# Substitutions in a minibinder against a bacterial toxin

Our target is a toxin from Pseudomonadota, or possibly one domain of it. The site we are looking at spans a helical surface, adjoining loop residues and a short piece of strand.

Here is the target: MSGFSVSKAAYADIRGIASNTQKTWGIERRRRYLDGLNEKFEVLARMPEMSHERQDFVPPVRISHYEKHLIIYAHHGDGGILIIRVLHQNMDVTSQLSS

And here is our starting minibinder, 94 residues long: SKKIIKILRKEAELLRTPEDGLSIAKGIILYFRKIGKEKEAKLALKARKEFEKATKDKKIAEKLIKELERKAKENEGTLLSALYFGLARYFKSQ

The binder's first two helices cover the target's hydrophobic V43, M47 and M50, which are bordered by charged E39, K40, R46 and E49. All structures and binding effects here are model predictions, and experiments might show something different. We compare each mutant with the parent, meaning the best design so far.

## G to H at position 27

This substitution is likely, relative to the parent, highly detrimental to binding. Binder G27, in helix 2, only grazes target M47, E49 and M50, and the mutant has no reliable placement. Perhaps the helix lies too close to admit a ring.

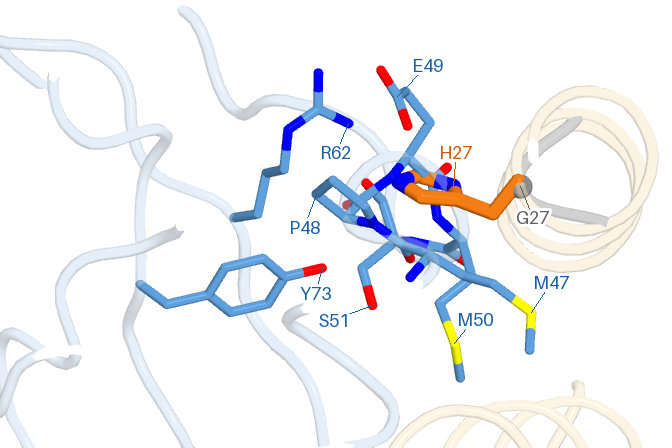
G to H at position 27, overlaid on the parent's pose, with the old residue gray, the new orange, and target M47, P48, E49, M50, S51, R62 and Y73 blue. These views use one predicted model apiece and draw its polar contacts as dashes; some don't hold up in repeat predictions, and the text doesn't count them.

## R to S at position 16, E to T at 19, G to I at 27

It would seem that these substitutions leave predicted affinity far lower. In the parent, loop residue R16 brushes target H65, and E19 in helix 2 brushes target H52. The mutant finds no convincing pose. Crowding at 27 is plausible, but we cannot separate the three changes.

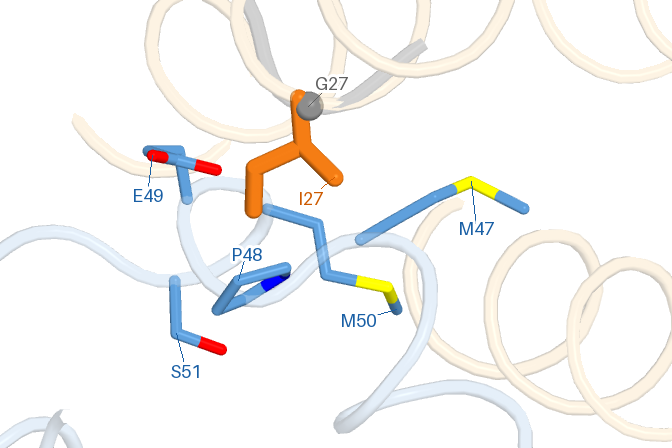
G to I at position 27, overlaid on the parent's pose beside target M47 through S51.

## S to N at position 23

In silico, this mutant's affinity is on par with the parent's. In helix 2, asparagine still rests against target M50 and S51 but loses serine's contact with target H52, including a hydrogen bond to its backbone. That bond appears dispensable, though we keep S23.

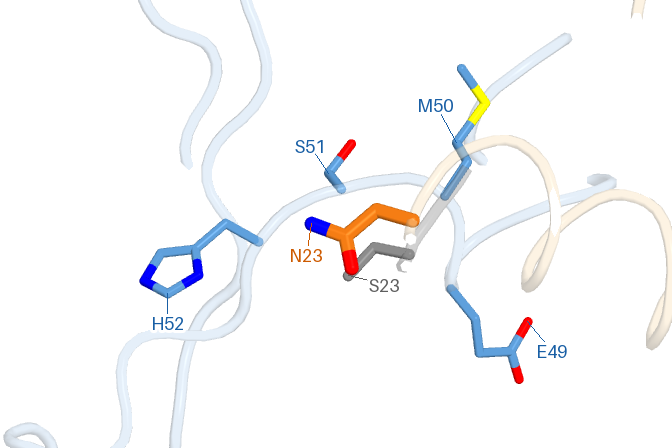
S to N at position 23, with target E49 through H52.

## I to W at position 24

The model suggests that this substitution leaves affinity far higher than before. This helix 2 position keeps its backbone hydrogen bond with target M50, and the indole now lies against that methionine. Both the added packing and the removal of a beta-branched residue from a helix may help. This mutant becomes the parent.

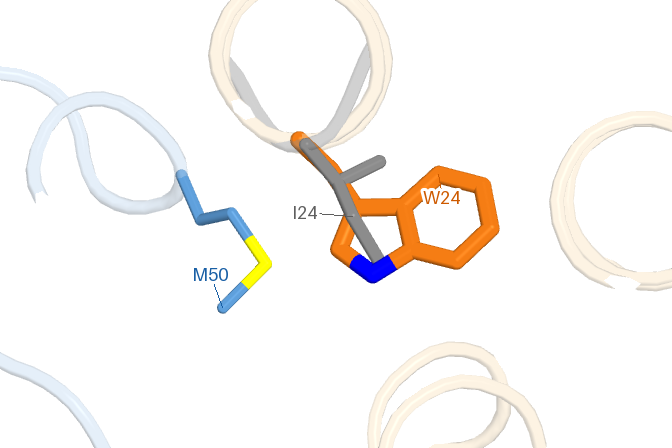
I to W at position 24, with target M50.

## Y to E at position 31, K to E at 49, E to K at 52

Relative to the parent, these substitutions weaken the predicted association. Binder E31, in helix 2, touches target R46 and M47 as tyrosine does, and adds a salt bridge to R46. That may not repay the lost ring, although the two helix 3 changes, which make no lasting target contact, could also matter.

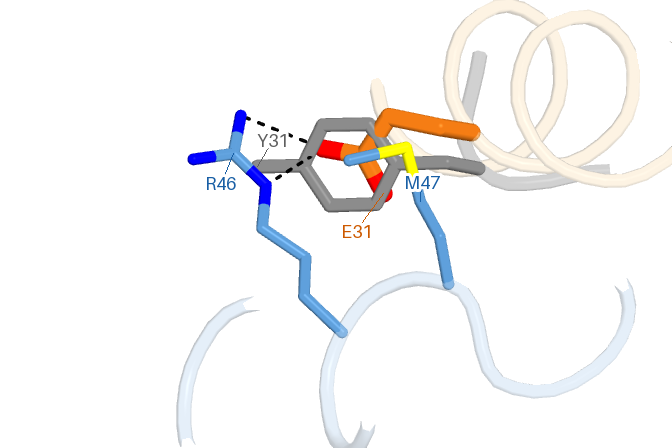
Y to E at position 31, with target R46 and M47.

## S to Y at position 23, W to G at 24, Y to E at 31

This combination is likely very harmful to binding, and no dependable pose emerges. In the parent, S23 meets target S51 and H52, W24 meets target M50, and Y31 meets target R46 and M47. Removing two rings while adding bulk at 23 may unseat helix 2.

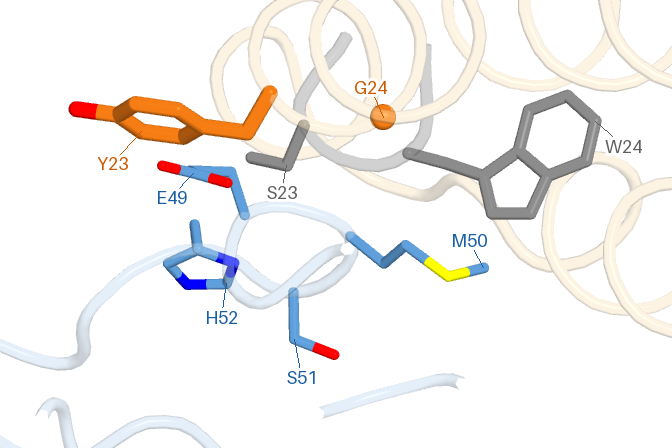
S to Y at position 23 and W to G at 24, with target E49 through H52.

## W to L at position 24

It would seem that leucine leaves predicted affinity about where it was. It hardly reaches target M50, while binder E11 gains contact there. So ring packing alone probably does not explain tryptophan's advantage over isoleucine, and leucine's ease in a helix may count. We keep W24.

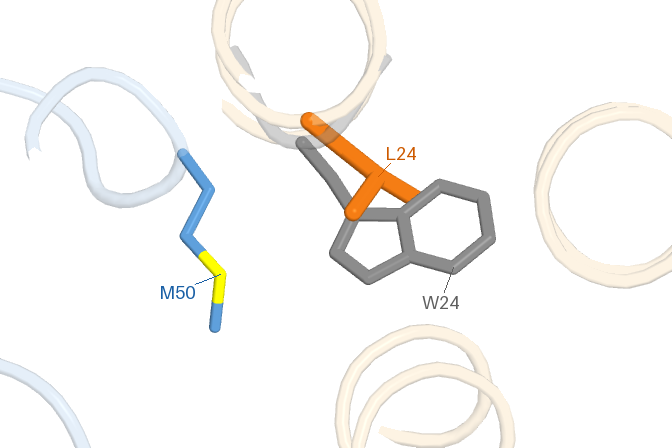
W to L at position 24, with target M50.

## G to D at position 27, Y to E at 31

In silico, this mutant's affinity declines sharply. The binder adopts a different pose, with D27 meeting target S19, Q22 and R30, and E31 against target I27. Despite a new salt bridge to target R30, I read this as displacement, since two carboxylates may suit the methionine patch poorly.

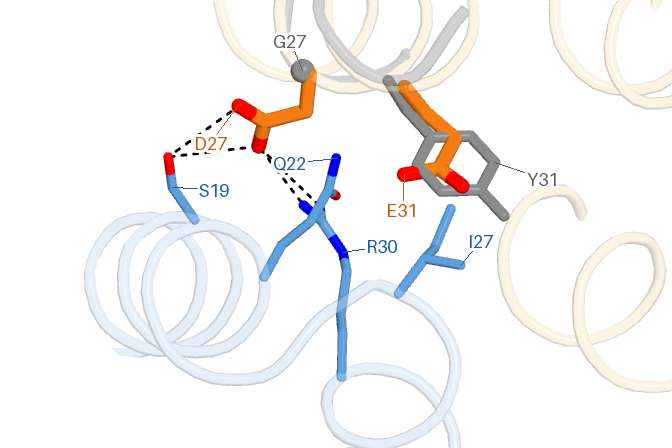
G to D at position 27 and Y to E at 31, with the parent overlaid on the new pose near target S19, Q22, I27 and R30.

## L to H at position 14

The model suggests that histidine leaves affinity higher than before. Both residues, in helix 1, lean on target H65, so the contacts do not explain the gain. A polar ring may simply be a better neighbour for another histidine. We carry H14 forward.

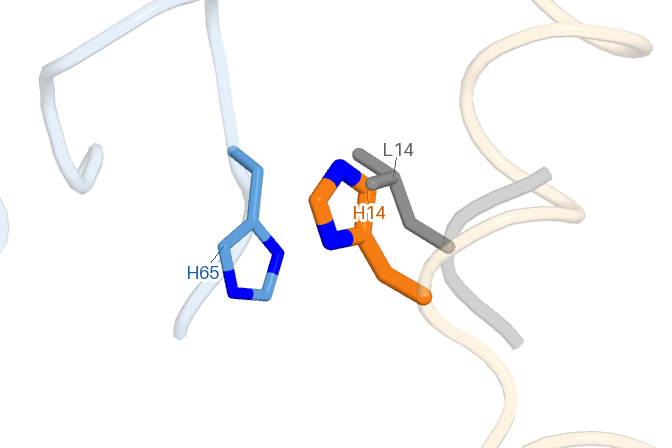
L to H at position 14, with target H65.

## E to S at position 19, W to V at 24, K to W at 34

Relative to the parent, this trio greatly weakens the modelled association, leaving no trustworthy pose. It alters helix 2 where E19 meets target H52, W24 meets target M50, and K34 hydrogen-bonds to the backbone of target R46. Valine restores beta branching at 24, but any of the three could be responsible.

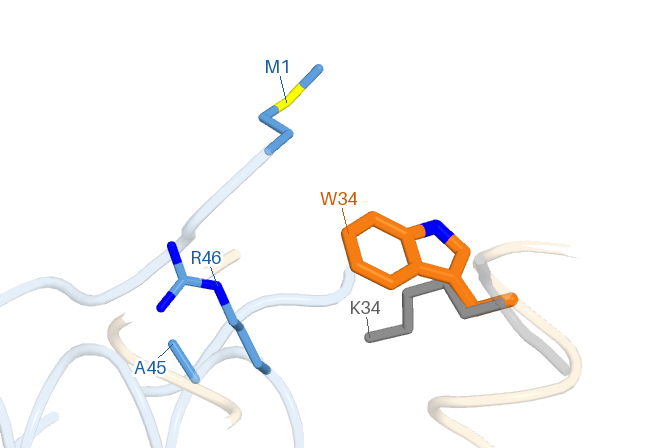
K to W at position 34, overlaid on the parent's pose beside target M1, A45 and R46.

## H to N at position 14, W to L at 24, Y to I at 31

These substitutions are likely severely detrimental to binding, and the mutant's placement is uncertain. The rings facing target H65, M50, R46 and M47 all disappear. Because L24 alone is tolerated in an earlier parent, I suspect the other two changes, or the combination.

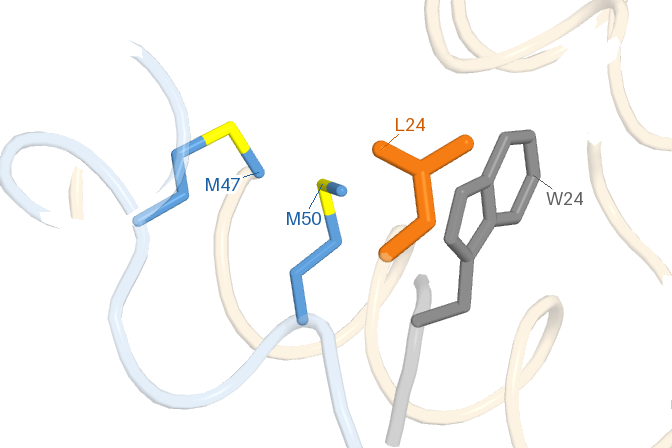
W to L at position 24, with target M47 and M50.

## E to Q at position 19

It would seem that glutamine leaves computed affinity essentially unchanged. Either side chain sits against target H52, which suggests that this contact needs no negative charge. We keep E19.

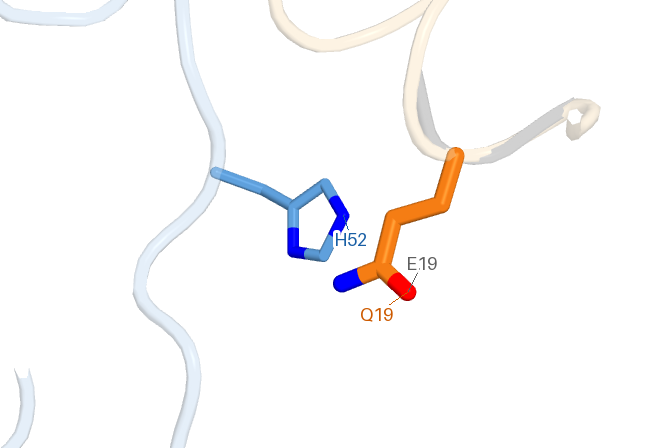
E to Q at position 19, with target H52.

## K to E at position 6, W to Y at 24, I to F at 28

In silico, this mutant's affinity improves over the parent's. In helix 2, F28 settles against target M47, which isoleucine only skims, while Y24 keeps just the backbone bond to target M50. Position 6, in helix 1, makes no persistent target contact either way.

Elsewhere, binder I4 and L8 gain target V43 and binder E11 gains target M50, while binder S23 loses hydrogen bonds to the target backbone. F28 is an appealing explanation, but it is not tested alone. All three substitutions go forward.

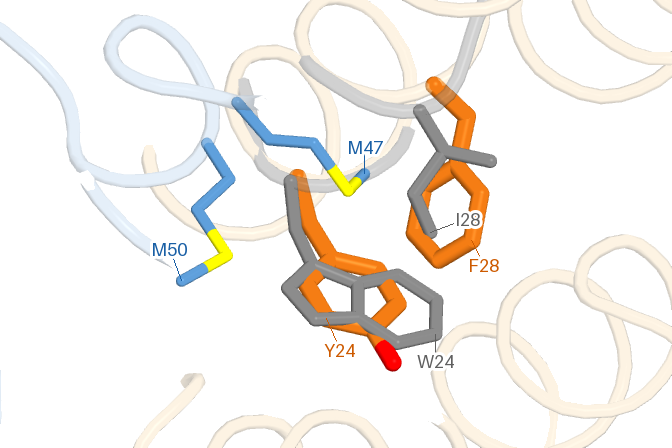
W to Y at position 24 and I to F at 28, with target M47 and M50.

## I to M at position 4

The model suggests that methionine leaves affinity about where it was. This longer helix 1 side chain reaches target R46 and M47 as well as V43. Binder E11, however, loses a hydrogen bond to target S51, possibly offsetting that. The parent stays.

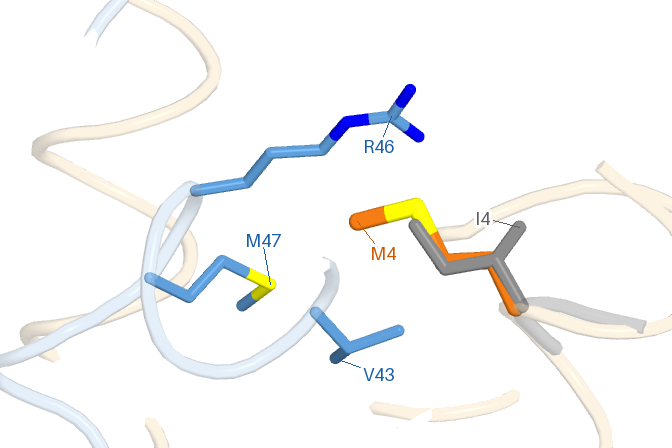
I to M at position 4, with target V43, R46 and M47.

## K to I at position 3, I to F at 7, Y to Q at 31

Relative to the parent, these substitutions weaken the predicted association. In helix 1, position 3 loses its salt bridge to target E39, while F7 adds target G36 and Y66 to E39, K40 and V43. Binder Q31 still touches target R46 and M47, and binder I4 gains that arginine. The wider contact may not compensate for the lost charge pair or tyrosine ring.

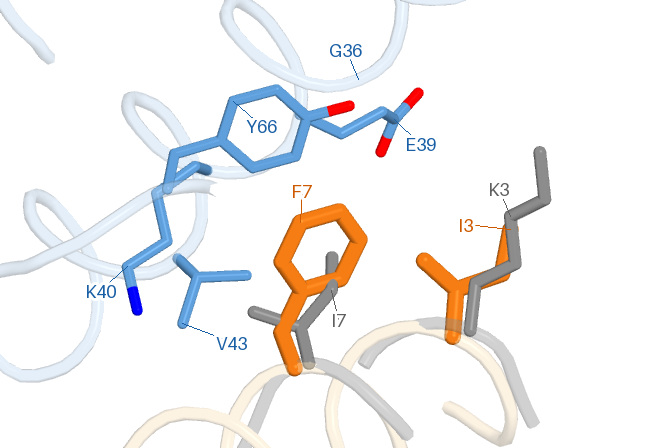
K to I at position 3 and I to F at 7, with target G36, E39, K40, V43 and Y66.

## I to M at position 4, Y to F at 24, Y to E at 31

This set is likely neutral for binding. Binder M4 again spans target V43, R46 and M47, and F24 retains the backbone bond to target M50. Binder E31 and K26 form salt bridges with target R46 and E49, respectively. Glutamate at 31 is thus tolerated in this company, but the parent stays.

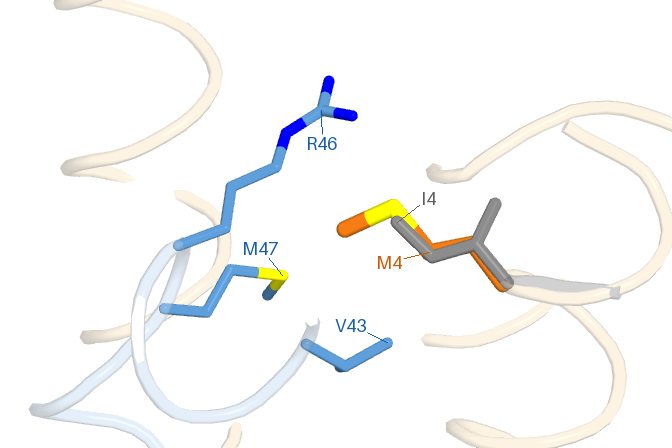
I to M at position 4, with target V43, R46 and M47.

## I to M at position 4, Y to W at 24

It would seem that this pair leaves predicted affinity higher. Binder M4 covers target V43, R46 and M47, and W24 restores packing against target M50. Binder E11 trades target M50 and S51 for packing against S64 and hydrogen bonds to H65, while binder D20 loses its bond to target H52. Since M4 alone is neutral, the gain probably comes from tryptophan or the pairing. We keep both.

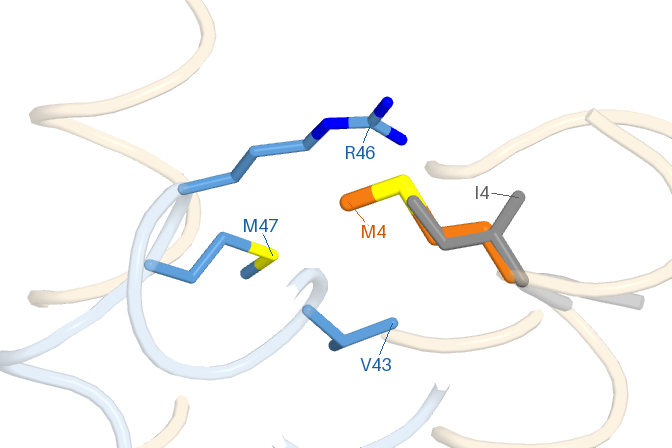
I to M at position 4, beside target V43, R46 and M47.

## The resulting design

That mutant is our best overall, predicted to bind far better than the start. It carries M4, E6, H14, W24 and F28.

Here is its sequence: SKKMIEILRKEAEHLRTPEDGLSWAKGFILYFRKIGKEKEAKLALKARKEFEKATKDKKIAEKLIKELERKAKENEGTLLSALYFGLARYFKSQ

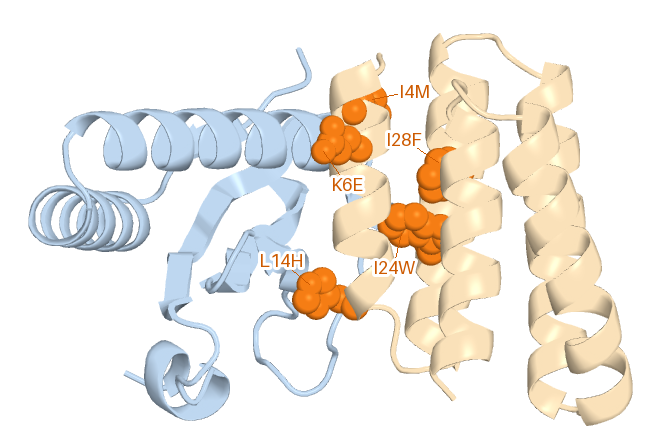
The final complex, with the target pale blue, the binder pale orange, and side chains that differ from the start as orange spheres.

So what does this target want? The predictions favor hydrophobic cover for its V43, M47 and M50, supplied by binder M4, I7, L8, W24, F28 and Y31. At binder position 24 they favor tryptophan, with leucine comparable where tested alone.

Around that core, they favor polar partners: binder K3 for target E39, E11 for target K40, S64 and H65, H14 for target H65, and K34 for the backbone of target R46. Binder positions 19 and 23 accept modest polar changes.

Finally, the predictions favor avoiding beta branching at binder position 24, replacing Y31 only with caution, and keeping glycine at 27, where every mutant carrying a side chain fares far worse.